# Substitutions in a nanobody against a Parcubacteria plasmid stabilization protein

The starting design was a 125-residue nanobody (VHH) that could not be placed with confidence on its target, a plasmid stabilization protein from the Parcubacteria group. All structures and binding outcomes here were computed, and none was measured.

Target sequence: MYTILQTSSARRQYKKLPRDVAENVAKLFTGEFAEDPFSSTLDIVKLKVPISGYRIRAGDYRILYTVEKKQITVYSIKHRKDAYRR

Starting nanobody: QVQLVESGGGSVQAGGSLRLSCAASGSPLSSYDVGWFRQAPGKEREGVAALFRDFGLTYYANSVKGRFTVSLDNAKNTVYLQMNSLKPEDTALYYCAATEKNIVGGAPPELWDYWGQGTQVTVSA

In silico complex, binder last:
Amino acid sequence: MYTILQTSSARRQYKKLPRDVAENVAKLFTGEFAEDPFSSTLDIVKLKVPISGYRIRAGDYRILYTVEKKQITVYSIKHRKDAYRR
Amino acid sequence: QVQLVESGGGSVQAGGSLRLSCAASGSPLSSYDVGWFRQAPGKEREGVAALFRDFGLTYYANSVKGRFTVSLDNAKNTVYLQMNSLKPEDTALYYCAATEKNIVGGAPPELWDYWGQGTQVTVSA
Repeated sequence: MYTILQTSSARRQYKKLPRDVAENVAKLFTGEFAEDPFSSTLDIVKLKVPISGYRIRAGDYRILYTVEKKQITVYSIKHRKDAYRR
Repeated sequence: QVQLVESGGGSVQAGGSLRLSCAASGSPLSSYDVGWFRQAPGKEREGVAALFRDFGLTYYANSVKGRFTVSLDNAKNTVYLQMNSLKPEDTALYYCAATEKNIVGGAPPELWDYWGQGTQVTVSA
């Protein structure tokens, strides 16, 4: 079981989410993602930067995180429109 | 700084129910993530249930889902663990804990800052 922590920035982003989105994100944190953040059943993409960085999709939102040993650190939760690229 | 005192442990037959209480003093529990942990003889301490303050959500270990419910009474500054359909394998020393960290998933004991002394739960077949 992985421990999931949030940066202060991600915590602030989480608190601004619509309630239904926040509930779906929290189900992710308490479910299969916490057991295996690399599971093939999850919509996960390995990022080039940061080196241990990943993205998982939660509806129209993207959750960016890093993995170090048995710890996941969520550093960004953004709507897909804001997640790019500029 | 918060101090935690558990109560409500005891002996019960399999299938029975118990409610554990954890009274807090010094600080409001609403400022913490709060959780219940247990340690059976010969095993490591494990997270049983947690209530995350910023999300309004609960965590439950797979072995207790559907049987245990964690809740917080802010007016009494007390967190509860309602344990139903108890099994002999639920026998353990149960601890209440609180943390100021930003934990949003999992209940690893090493990240929890404040602990009670524990209350024994014994479930006989």

Numbering runs sequentially along each chain, without an antibody scheme. Substitutions were always in the nanobody, and each step was made on and compared with the best design so far, called the parent.

## Step 1: L57G + G105V

Neither L57 in CDR2 nor G105 in CDR3 had contacts that could be assigned. The likely effect of the pair was that binding got neither stronger nor weaker. The placement stayed uncertain, and the starting design remained the parent.

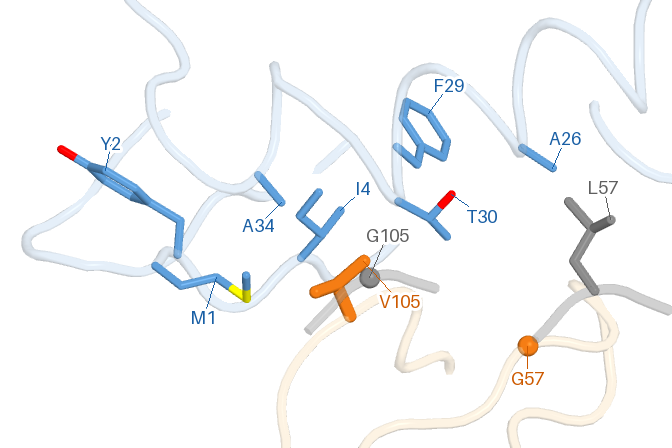
G105V and L57G near target I4, A26, F29 and T30, with old side chains gray, new ones orange and target residues blue. Throughout, dashed lines are the polar contacts of just the one model drawn; a bond that most other predictions lack is treated as absent in the text.

## Step 2: F52M + R53D

These substitutions removed a ring and reversed a charge in CDR2, where F52 and R53 had no established partners. What they did to predicted binding was weaken it. No reliable pose emerged to explain why, and both were dropped.

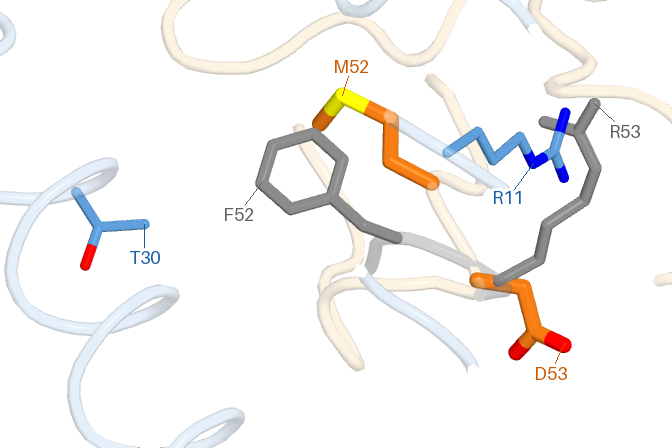
R53D and F52M with target R11 and T30.

## Step 3: R53Y + D54G

This step removed the charges of R53 and D54, whose contacts were also unknown. It made modelled binding weaker. The variant could not be placed either, leaving the cause open and the parent unchanged.

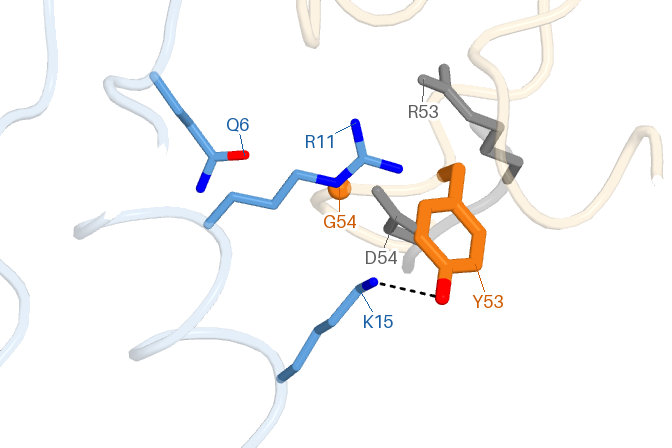
R53Y and D54G with target Q6, R11 and K15.

## Step 4: I103V

I103, in CDR3 and still without a known partner, was shortened by one carbon. Following I103V, predicted binding was reduced. There was no trustworthy structure to interpret, and isoleucine stayed.

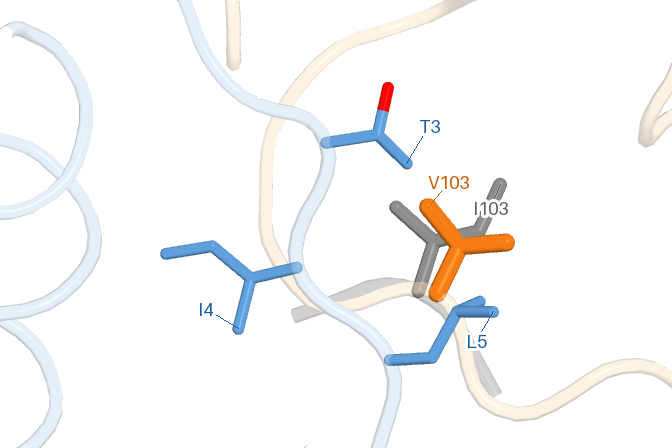
I103V with target T3, I4 and L5.

## Step 5: G105N

G105, with no assignable contacts, gained an amide side chain. The likely effect was that binding got stronger, and the variant became the parent.

A confident pose now appeared. N105 lay against target I4, paired with it backbone to backbone, and hydrogen bonded to the backbone of target F29. Asparagine plausibly tied CDR3 to both a strand and a helix of the target, while being less flexible than glycine.

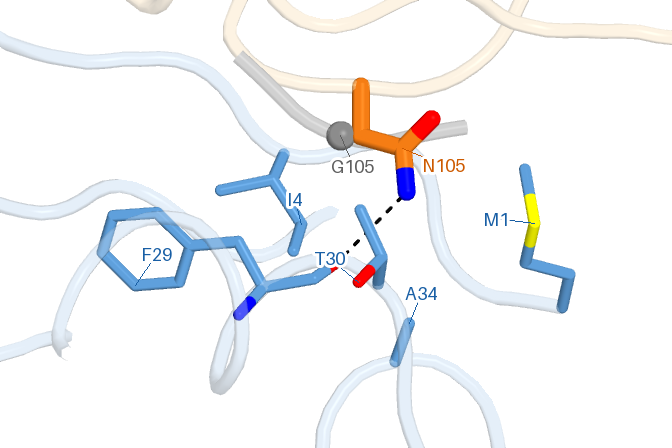
G105N with target M1, I4, F29 and T30.

## Step 6: D54N + Y59K + N105D

In the parent, D54 hydrogen bonded to target Q6 and formed a salt bridge with target R11. Y59 rested on target M1, and N105 held target I4 and F29. What these substitutions did to predicted binding was weaken it greatly, and they were discarded.

The pose became uncertain again. Aspartate cannot donate a side-chain hydrogen bond as asparagine can, but losing the salt bridge or the tyrosine ring may also have mattered.

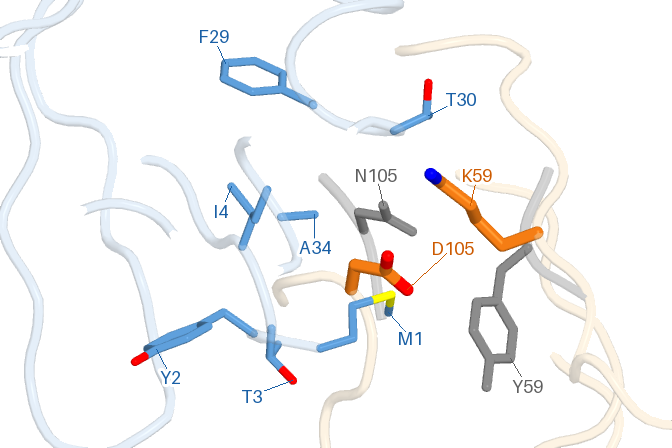
N105D and Y59K laid onto the parent's pose, with target M1, I4 and F29.

## Step 7: A107V

A107 in CDR3 had no persistent contact with the target. A107V made modelled binding stronger and was carried forward. The contacts did not explain the gain: V107 found no steady partner, and nanobody V104 lost its contact with target L5. Valine may have restricted the loop's shape.

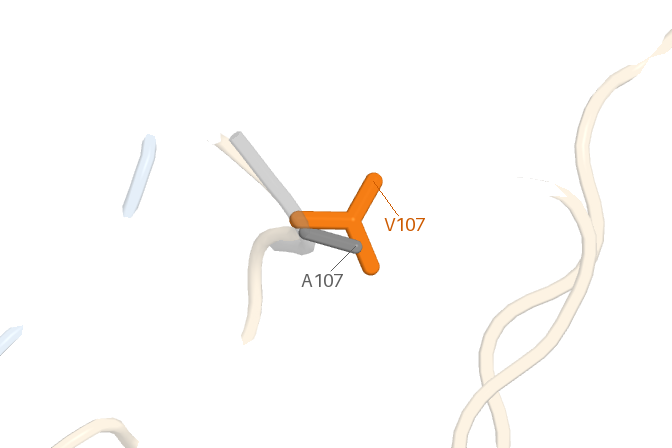
A107V, with no target residue close enough to be drawn.

## Step 8: D33N + E110Y

Neither D33 in CDR1 nor E110 in CDR3 touched the target consistently. Following their replacement, predicted binding was enhanced, and both substitutions were kept. Y110 hydrogen bonded to target Q71, while N33 still had no regular partner. The new bond may have helped, as may the removal of negative charge, but neither substitution was tested alone.

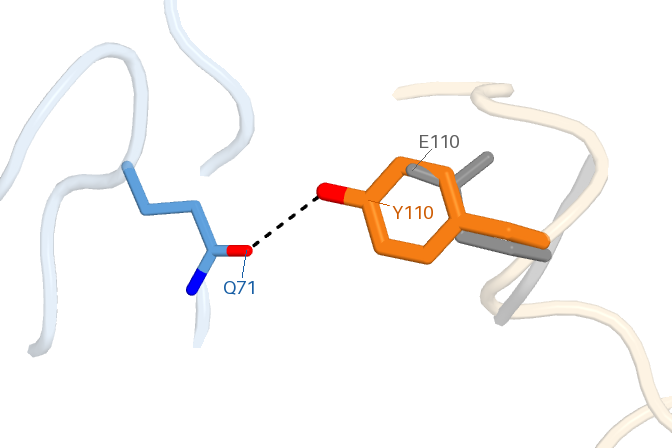
E110Y with target Q71.

## Step 9: D54Q + N105P

D54 still engaged target Q6 and R11, and N105 the backbones of target I4 and F29. The likely effect of replacing both was that binding got much weaker, so the parent stood.

The model no longer settled on a pose. Proline lacks both a backbone NH and an amide side chain, making it a plausible cause, although D54Q also removed the salt bridge.

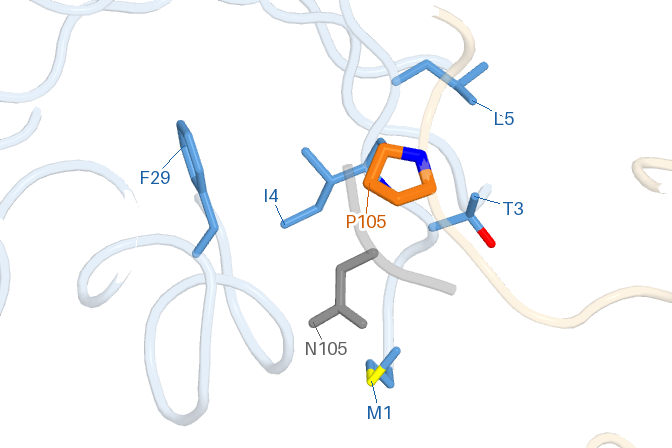
N105P laid onto the parent's pose, with target I4, L5 and F29.

## Step 10: G106Y

G106 in CDR3 only grazed target M1 and T3. What G106Y did to predicted binding was weaken it sharply, and glycine was retained. The variant had no dependable placement. The ring may have been too bulky, or the loop may have needed a backbone shape that favors glycine.

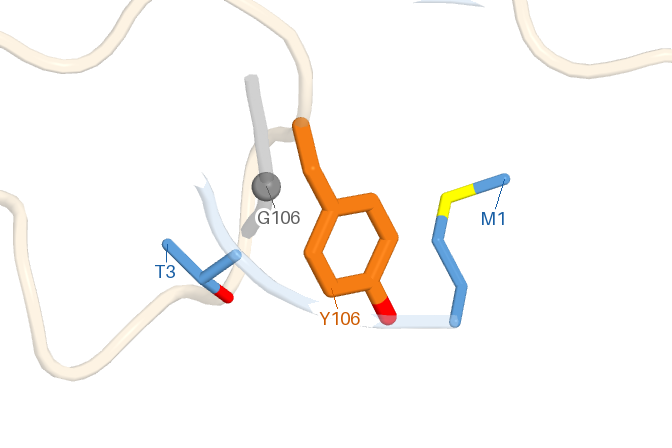
G106Y with target M1 and T3.

## Step 11: L57P + N102L

L57 lay against target A26 and T30, while N102 in CDR3 touched target Q6 and paired with its backbone. The substitutions made modelled binding weaker and were not kept.

L102 preserved the pairing and also reached target T7 and S8, whereas P57 kept T30 but lost A26. Poorer helix coverage, a distorted CDR2 or leucine among polar neighbors could each have been responsible.

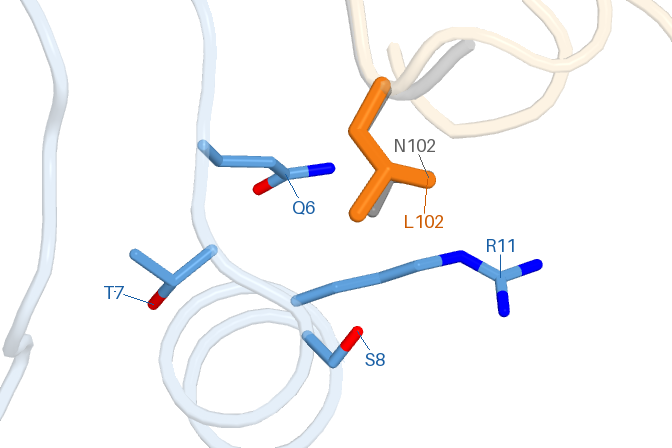
N102L with target Q6, T7, S8 and R11.

## Step 12: D54T

D54, bonded to target Q6 and salt-bridged to target R11, was now changed alone. Following D54T, predicted binding was reduced, and the parent stayed.

T54 hydrogen bonded to both residues but could not form the salt bridge. Nanobody F55 also lost its contact with target Q6, and Y110 its bond to target Q71. The cost may have come from the missing charge or from a branched side chain shifting the interface.

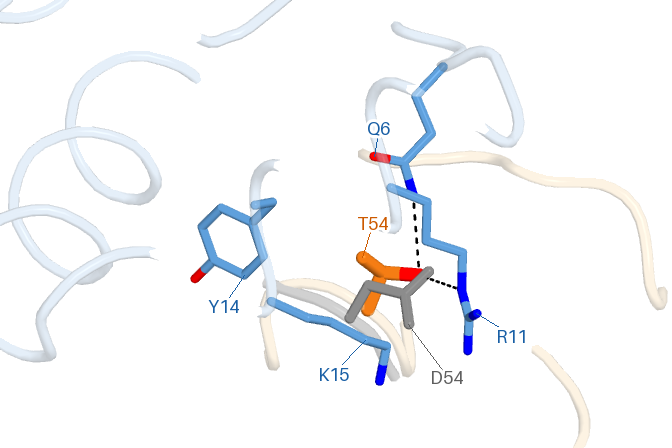
D54T with target Q6, R11 and Y14.

## Step 13: D54S + F55Y + P108T

D54 had the same partners as before. F55 in CDR2 nestled against target Q6, Y14, A26 and F29, and P108 in CDR3 touched target T3. The likely effect of the substitutions was that binding got stronger, and this variant became the parent.

S54 kept the bond to Q6 but gave up R11, so the salt bridge was dispensable in this combination. Y55 kept the helical contacts and hydrogen bonded to Q6, and T108 hydrogen bonded to T3. Nanobody N105 also gained contact with target M1, and L111 with target T3. The new hydroxyls probably suited the strand's polar side chains, though no single substitution could be credited.

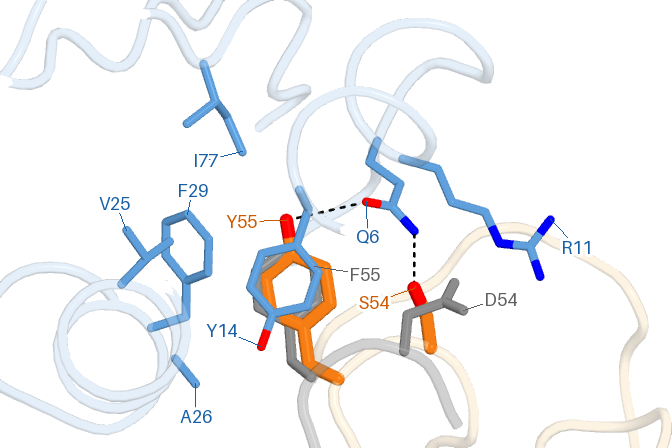
F55Y and D54S with target Q6, R11, Y14, A26 and F29.

## Step 14: L111F

L111 in CDR3 leaned on target T3. L111F left predicted binding about as it was, and leucine stayed. The ring also reached target L5 and Q71, but nanobody Y110 lost its bond to Q71, so the gain and loss may have cancelled.

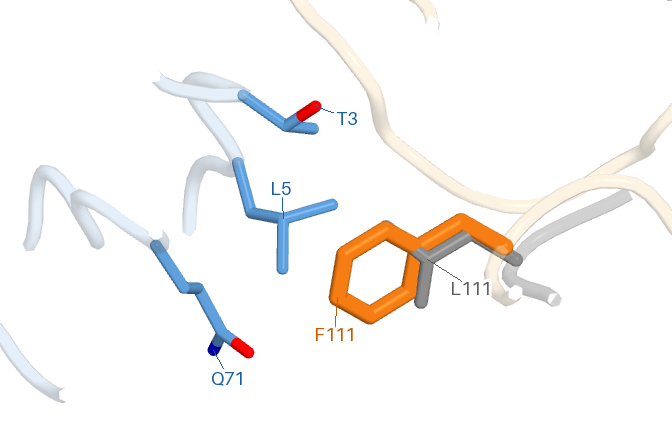
L111F with target T3, L5 and Q71.

## Step 15: L57E + V104S

L57 touched target T30. V104 paired with the backbone of target I4 and sat against I4, Q6 and F29. The substitutions made modelled binding far weaker and were discarded. The pose was no longer reliable, probably because polar groups replaced hydrophobic packing, though their separate costs were unknown.

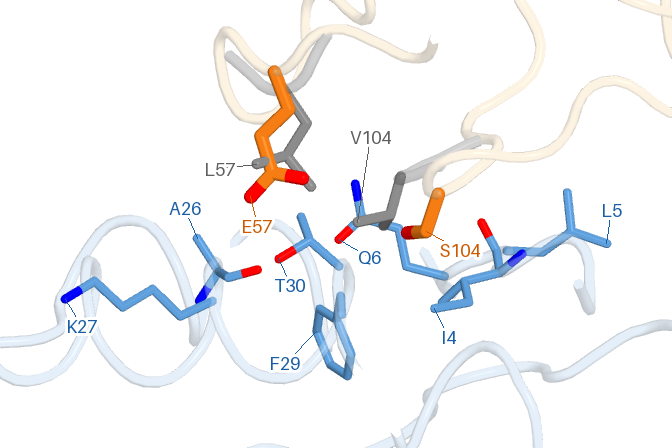
V104S and L57E laid onto the parent's pose, with target I4, Q6, F29 and T30.

## Step 16: Y55N

Y55 hydrogen bonded to target Q6, with its ring against target Y14, A26 and F29. Following Y55N, predicted binding was greatly reduced, and tyrosine was retained.

N55 made no lasting contact. Nanobody S54 also lost its bond to Q6, and N102 its packing there. Since phenylalanine had occupied this site too, the ring probably served as an anchor that a small amide could not replace.

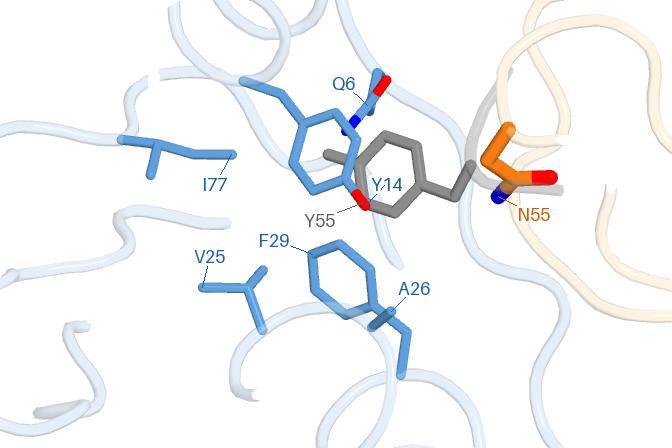
Y55N with target Q6, Y14, A26 and F29.

## Step 17: S54F

S54 hydrogen bonded to target Q6. The likely effect of S54F was that binding got neither stronger nor weaker, so the parent stood. F54 traded that bond for contact with target R11, apparently an even exchange.

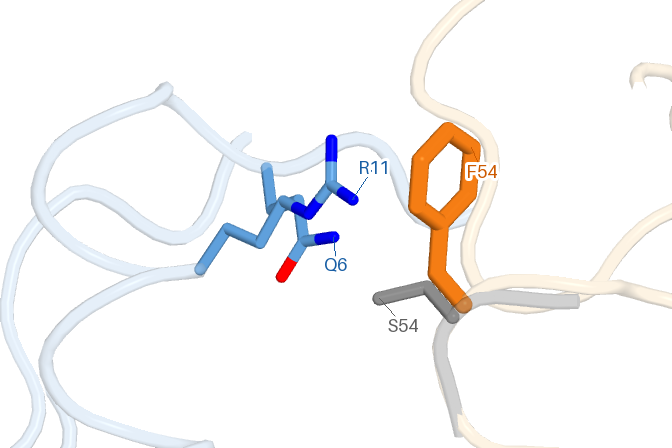
S54F with target Q6 and R11.

## The resulting design

The best design came from step 13 and carried D33N + D54S + F55Y + G105N + A107V + P108T + E110Y. It had a confident modelled interface and was predicted to bind far better than the start.

Final nanobody: QVQLVESGGGSVQAGGSLRLSCAASGSPLSSYNVGWFRQAPGKEREGVAALFRSYGLTYYANSVKGRFTVSLDNAKNTVYLQMNSLKPEDTALYYCAATEKNIVNGVTPYLWDYWGQGTQVTVSA

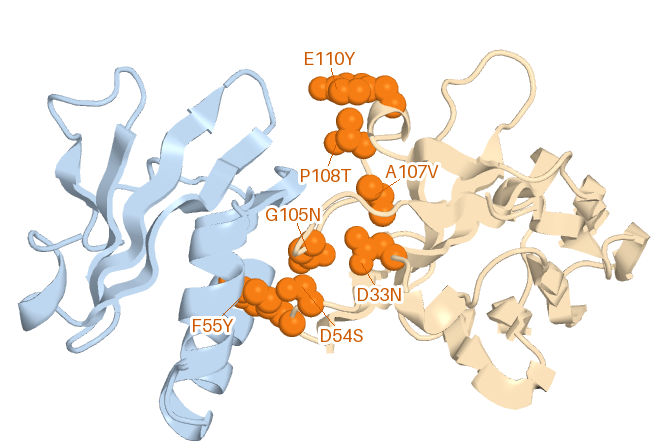
The final complex, with the target pale blue, the nanobody pale orange and side chains that differ from the start as orange spheres.

## What the predictions favor

The predictions favored a CDR3 running along the target's N-terminal strand, with nanobody N102 paired to the backbone of target Q6, and V104 and N105 to that of target I4. Asparagine at 105 gave the clearest individual gain, bringing the first confident pose. The preferred loop also had isoleucine at 103 against target L5, a hydrophobic 104 against target F29, glycine at 106 and valine at 107. Nanobody T108 and Y110 supplied hydrogen bonds to target T3 and Q71, though their individual value was not isolated.

In CDR2, the models favored an aromatic ring at 55 against target Y14, A26 and F29, with tyrosine also bonding to target Q6. Nanobody L57 and Y59 covered target T30 and M1. Serine and phenylalanine did equally well at 54, as did leucine and phenylalanine at 111. Nanobody R53 remained near the like-charged target R11, but both variants that replaced it, each with a second substitution, fared worse.

The clearest things to avoid were a bulky residue at 106 and a small polar one at 55, with smaller predicted penalties for I103V and D54T. Aspartate or proline at 105, and polar residues at 57 and 104, also looked risky, although they were tried only in combination.